User: What surface does this minibinder cover on its target, a bacterial RelE/ParE family toxin from a type II toxin-antitoxin system?

Target: MKRLPAFFYALPSGREPVRDWLKELSFEDRRAIGEDIKDVEFAWPIGLPLCRPLREGLWEVRSSLPQGRNARVIFCERDGRMILLHAFIKKSPKTPASDIELALKRMKDIA

Starting binder: SDEELIKEFREKIKEYGFEGAIEYFKKKYGMNKEKFIVFFKIILAKTNDELAKVVRKFLDYLLQ

Folding the sequences together gives this model.
Amino acid sequence: MKRLPAFFYALPSGREPVRDWLKELSFEDRRAIGEDIKDVEFAWPIGLPLCRPLREGLWEVRSSLPQGRNARVIFCERDGRMILLHAFIKKSPKTPASDIELALKRMKDIA
Amino acid sequence: SDEELIKEFREKIKEYGFEGAIEYFKKKYGMNKEKFIVFFKIILAKTNDELAKVVRKFLDYLLQ
């Protein structure tokens, strides 16, 4: 039984940015990230190393990918649901402020 | 028994999530970090499902 079922955030247009992003990944990367999201759905609340709080109710799922790459999926909790707001492959040690700000904007759009 | 403890841990994950289950076992059984490491190794020896996946990640994090 899922503790926090995952849903894709949708833009006003109906596009789901995280869903589209996942579809453009390799099979191996998509599988790795998908399995980590499933683990969050199963075990929420859960912290490091799988999830880390960001700010203002945002969290990130932390995925290790082949060749030492790392993915982040930023989400929030709404009405018992894990809303997947934004995702990217990391290029620096910290989640960039621009990625956090985009996720915050989308989170406020839900309400 | 190990099986009974693993069953209870699964039930507490369902009730409170992973961190809530950890807190429950700390309180009920007086478990510390070292005792959790032993328990997680037992879980990994006896299971291979989604619990094992989450426990493997957490155990690796604890041991680094």

Expert: It covers a helical stretch of the target bearing E35, D36, D39, F42 and A43, the adjoining loop from P45 to L50, and R3 near the N-terminus. The structures and every effect on binding described here come from calculation, with no measurement behind them. Each design is compared with the baseline, the best design so far.

User: What does K53->R do in the binder?

Expert: K53, in helix 4, forms salt bridges with target E35 and D39 and rests against D39. The edit is predicted to strengthen binding greatly and enters the baseline. R53 keeps the packing and salt bridge with D39 only. Its broad guanidinium group may pair better with that carboxylate, though the contacts do not explain the size of the gain.

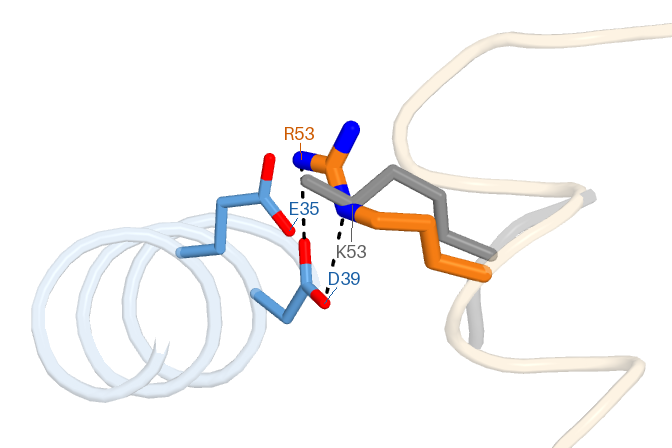
Binder K53->R near target E35 and D39, with the old side chain gray, the new one orange and target residues blue. Dashes in these pictures mark polar contacts in a single prediction; the text follows the consensus of the predictions, so the two can differ.

User: And R53->N?

Expert: R53 lies against target D39 and pairs with its charge. The calculation disfavors asparagine, so arginine stays. N53 hardly reaches D39, although binder K57 picks up a salt bridge there. This position probably needs length, positive charge or both.

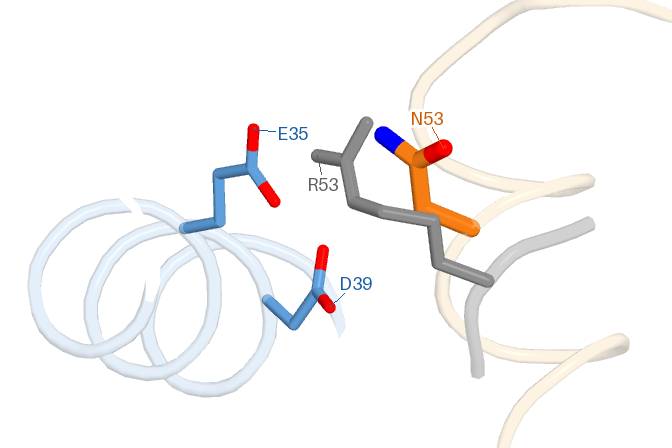
Binder R53->N beside target E35 and D39.

User: What about E15->D together with K57->R?

Expert: E15, in helix 1, hydrogen-bonds through its backbone to target R3, while K57, in helix 4, has a salt bridge to target D36. The pair brings a predicted gain, and both edits carry forward. D15 keeps the backbone bond. R57 retains the salt bridge, packs against target P49 and L50, and hydrogen-bonds to the backbone of target R62. These additions suggest a role for arginine, but this design cannot separate the two edits.

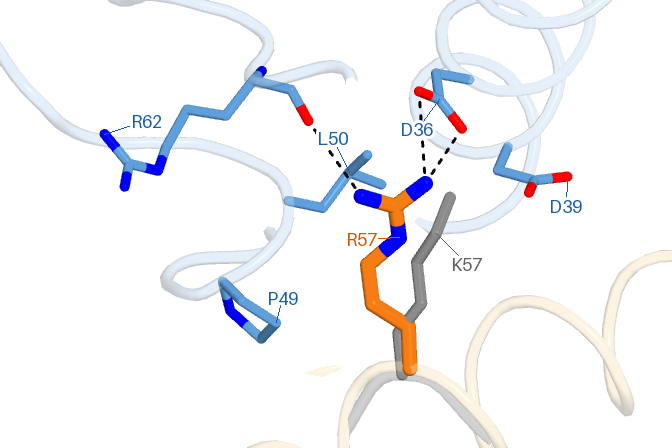
Binder K57->R with target D36, D39, P49, L50 and R62.

User: How does E19->Y with E50->L fare?

Expert: E19, in helix 2, sits against target I46 and hydrogen-bonds to the backbone at P45 and G47. E50, in helix 4, leans on target F42. The combination is predicted to weaken binding and is dropped. Y19 adds packing with target G47, and L50 with K38 and D39, but binder I13 and L51 lose target F42, and I13 also loses A43. The new contacts may come at the expense of that nonpolar cluster, with either edit possibly responsible.

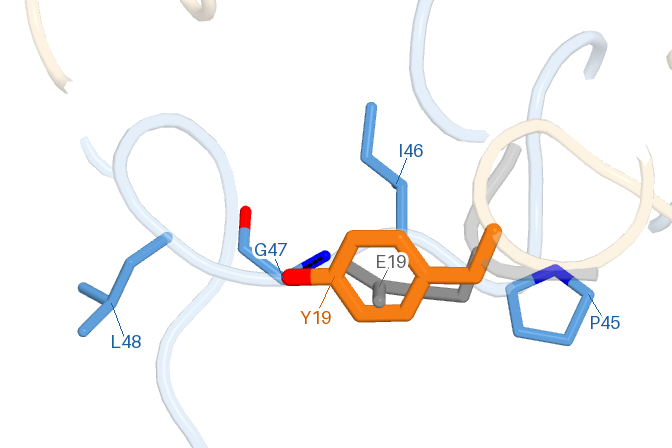
Binder E19->Y alongside target P45, I46, G47 and L48.

User: What happens with V54->G?

Expert: V54, in helix 4, nestles against target D39 and F42. The predicted loss is large, and valine remains. No reliable bound arrangement emerges, so there are no new contacts to describe. Glycine plausibly leaves a cavity and makes the helix less stable.

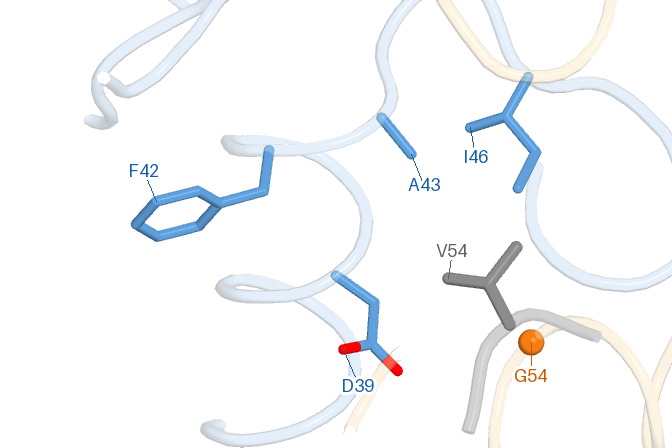
Binder V54->G with target D39, F42, A43 and I46.

User: And R57->S?

Expert: R57 touches target D36, P49, L50 and the R62 backbone. Serine is predicted to weaken binding, leaving the baseline unchanged. S57 only grazes P49, presumably because it is too short to span these partners, and it has no charge to offer D36.

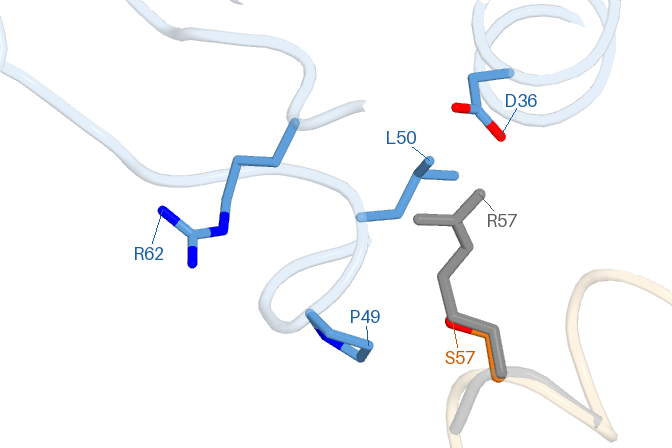
Binder R57->S near target D36, P49, L50 and R62.

User: What does F58->W do?

Expert: F58, in helix 4, just brushes target L48 and P49. Tryptophan is disfavored by the calculation and is not kept. It makes only marginal contact with P49, and binder R57 loses its hydrogen bond to target R62. The larger ring may disturb its neighbor while adding no useful packing.

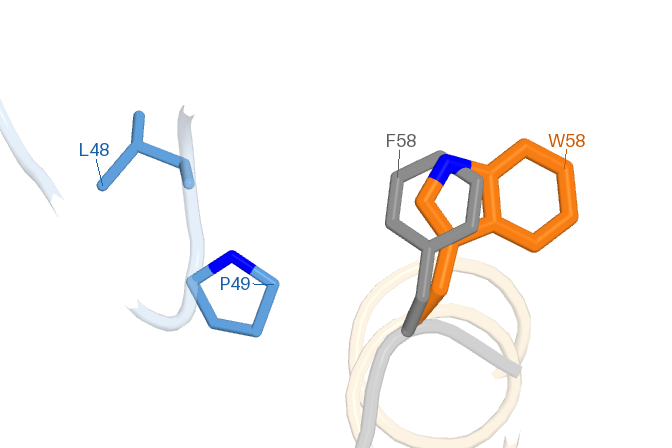
Binder F58->W beside target L48 and P49.

User: How about E19->S?

Expert: E19 contacts target I46 and the backbone of P45 and G47. Predicted binding is about the same, so the baseline stands. S19 keeps the backbone-to-backbone bond with P45 and adds another hydrogen bond there, but gives up I46 and G47, while binder I13 loses target A43. These changes may roughly cancel.

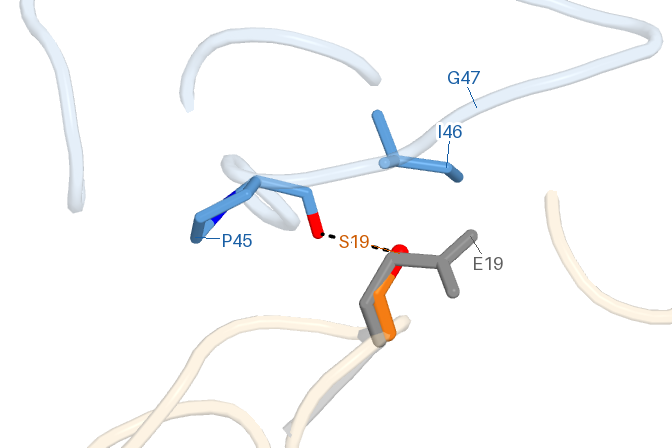
Binder E19->S with target P45, I46 and G47.

User: And E19->N?

Expert: The glutamate again starts against the target loop at P45, I46 and G47. Asparagine is favored by the calculation and joins the baseline. N19 preserves the backbone bond to P45 and packs against both P45 and I46, without the G47 bond. A neutral amide may suit this uncharged stretch, although serine shows that removing the charge is not enough.

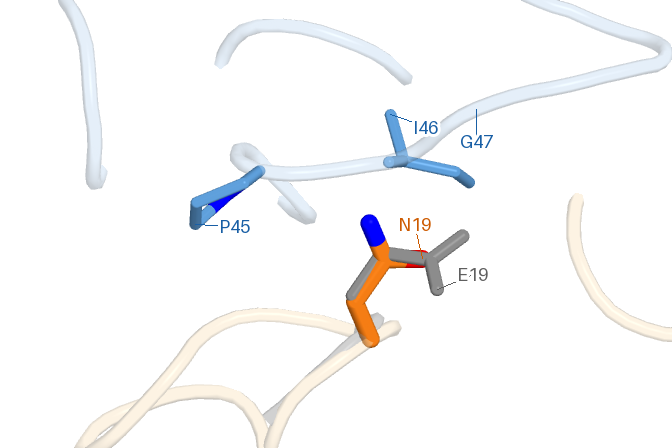
Binder E19->N with target P45, I46 and G47.

User: What comes of G17->F?

Expert: G17, in the loop between binder helices 1 and 2, lightly touches target R3, A43, W44 and P45. The edit is predicted to weaken binding sharply, so glycine stays. The model finds no dependable placement for this binder. There may be no room for a ring, or the turn may need backbone angles that glycine adopts most easily.

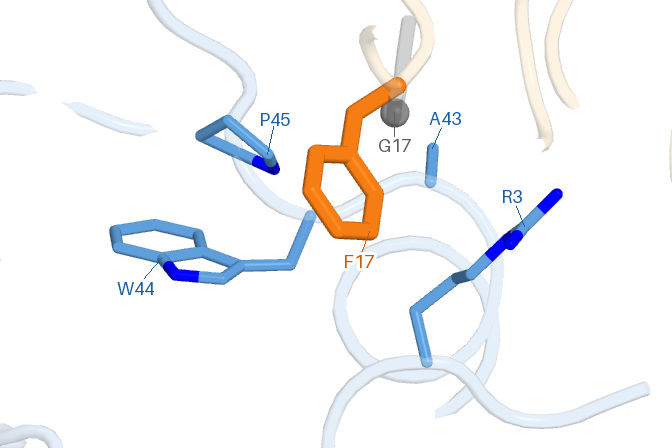
Binder G17->F near target R3, A43, W44 and P45.

User: What about Y16->R plus E50->W?

Expert: Y16, in helix 1, skims target R3 and P45, and E50 rests on target F42. This design shows a predicted loss, and neither edit is retained. R16 and W50 touch the same residues as their predecessors, so the contacts reveal neither the cause nor which edit matters.

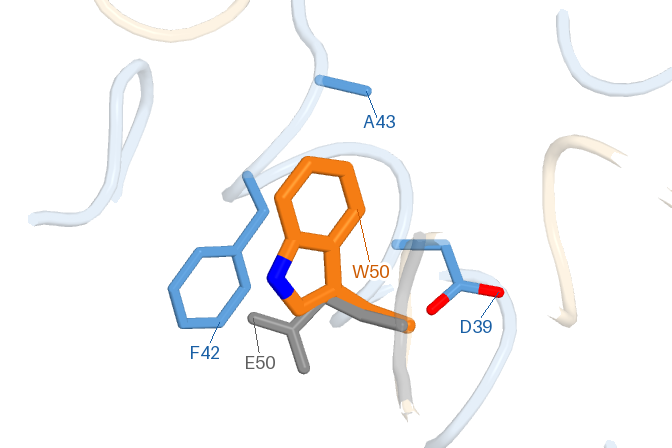
Binder E50->W beside target D39, F42 and A43.

User: And N19->M with R57->M?

Expert: N19 lies against target P45 and I46, while R57 engages target D36, P49, L50 and R62. The calculation strongly disfavors the pair, and the baseline holds. M19 scarcely meets the loop and loses the P45 backbone bond. M57 packs against target D39 and L50 but lacks arginine's salt bridge and hydrogen bond. Losing polar anchors at both sites is a likely cause, though their shares are unknown.

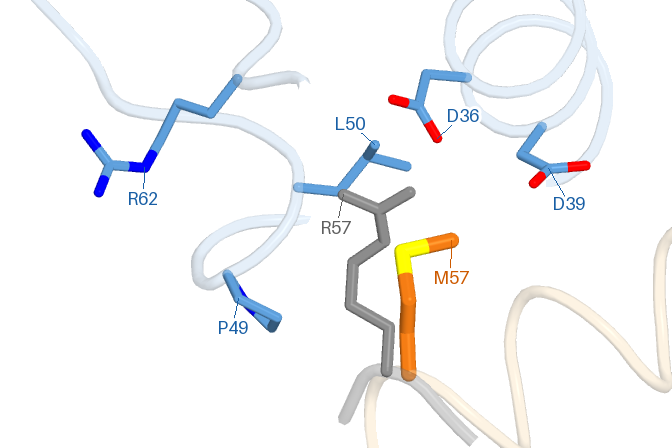
Binder R57->M with target D36, D39, P49, L50 and R62.

User: What does E50->R do?

Expert: E50 has only its packing against target F42. Arginine is predicted to strengthen binding and is carried forward. R50 packs along target K38, D39 and F42, forms salt bridges with E35 and D39, and hydrogen-bonds to the E35 backbone. Binder R53 gains packing with target E35 and a salt bridge to D36, and binder V54 reaches target A43. Reversing the charge beside this acidic patch apparently outweighs any repulsion from the nearby target K38.

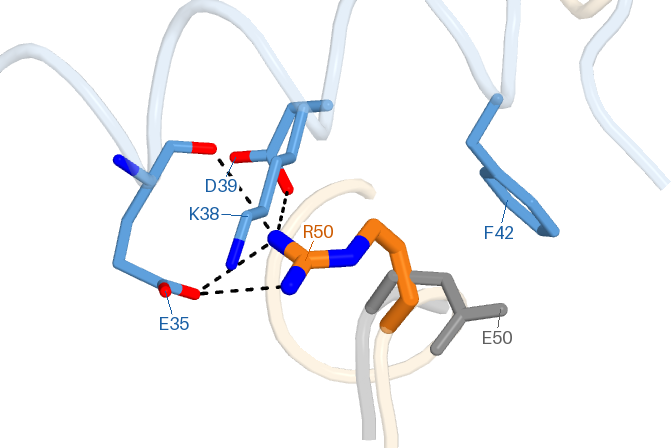
Binder E50->R near target E35, K38, D39 and F42.

User: How does R50->W compare?

Expert: R50 spans target E35, K38, D39 and F42. Tryptophan gives a large predicted loss, so arginine remains. W50 touches only F42, binder I13 and L51 lose that same ring, and binder R53 loses its salt bridge to target D36. Removing the charge probably hurts, and the bulky indole may also crowd its neighbors.

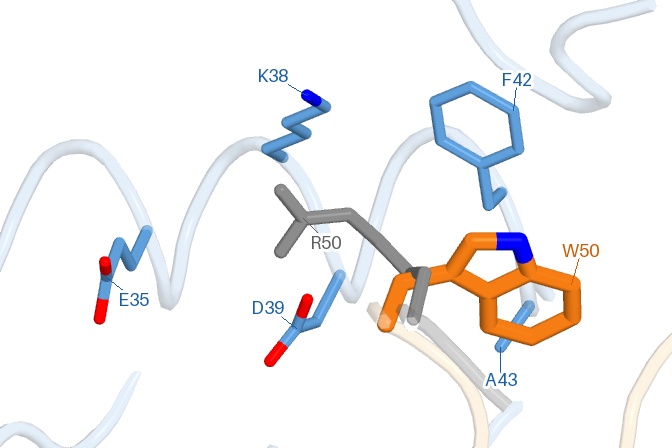
Binder R50->W with target E35, K38, D39, F42 and A43.

User: What about N19->Q?

Expert: N19 packs against target P45 and I46 and shares a backbone bond with P45. Predicted binding is essentially unchanged, and asparagine stays. Q19 retains only the backbone bond, which suggests that the packing does not explain asparagine's earlier gain. Their shared amide may matter, but the contacts do not show how.

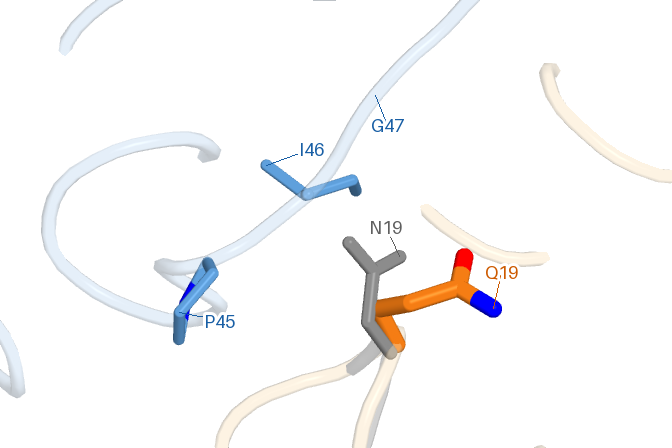
Binder N19->Q alongside target P45, I46 and G47.

User: And I13->V?

Expert: I13, in helix 1, rests against target F42. The calculation has no clear preference, so isoleucine is kept. V13 touches target F42 and A43, while binder F18 loses its packing with A43 and binder R50 its packing with target D39. The site seems to accept either branched nonpolar side chain.

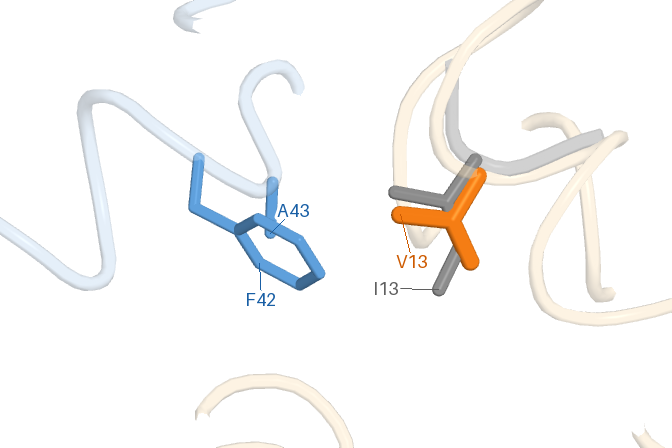
Binder I13->V beside target F42 and A43.

User: Which design ranks highest overall?

Expert: The one carrying E15->D, E19->N, E50->R, K53->R and K57->R, which is predicted to bind far more strongly than the starting binder.

Its sequence: SDEELIKEFREKIKDYGFNGAIEYFKKKYGMNKEKFIVFFKIILAKTNDRLARVVRRFLDYLLQ

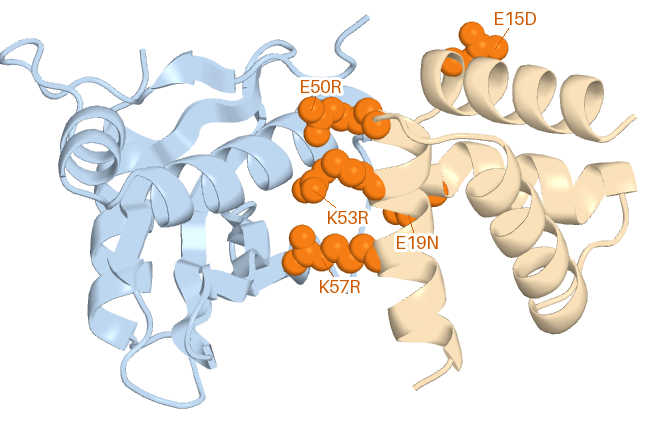
The whole final complex, with the target pale blue, the binder pale orange and side chains that differ from the start as orange spheres.

User: What does this target want from a binder?

Expert: The predictions favor long, positive side chains on helix 4, with arginines at binder positions 50, 53 and 57 facing target E35, D36 and D39. Beside them, they favor preserving the nonpolar cluster of binder I13, L51 and V54 around target F42, with valine tolerated at 13. Along the target loop, binder F18 and residue 19 make backbone bonds to P45, and an amide side chain, asparagine or glutamine, fares best at 19. Binder Y61 covers target L48 and P49, though no edit probes it, or binder F18 and L51.

In the binder, the calculations argue against short, neutral residues at 53 or 57, glycine at 54, a large ring in place of G17, and tryptophan at 50 or 58.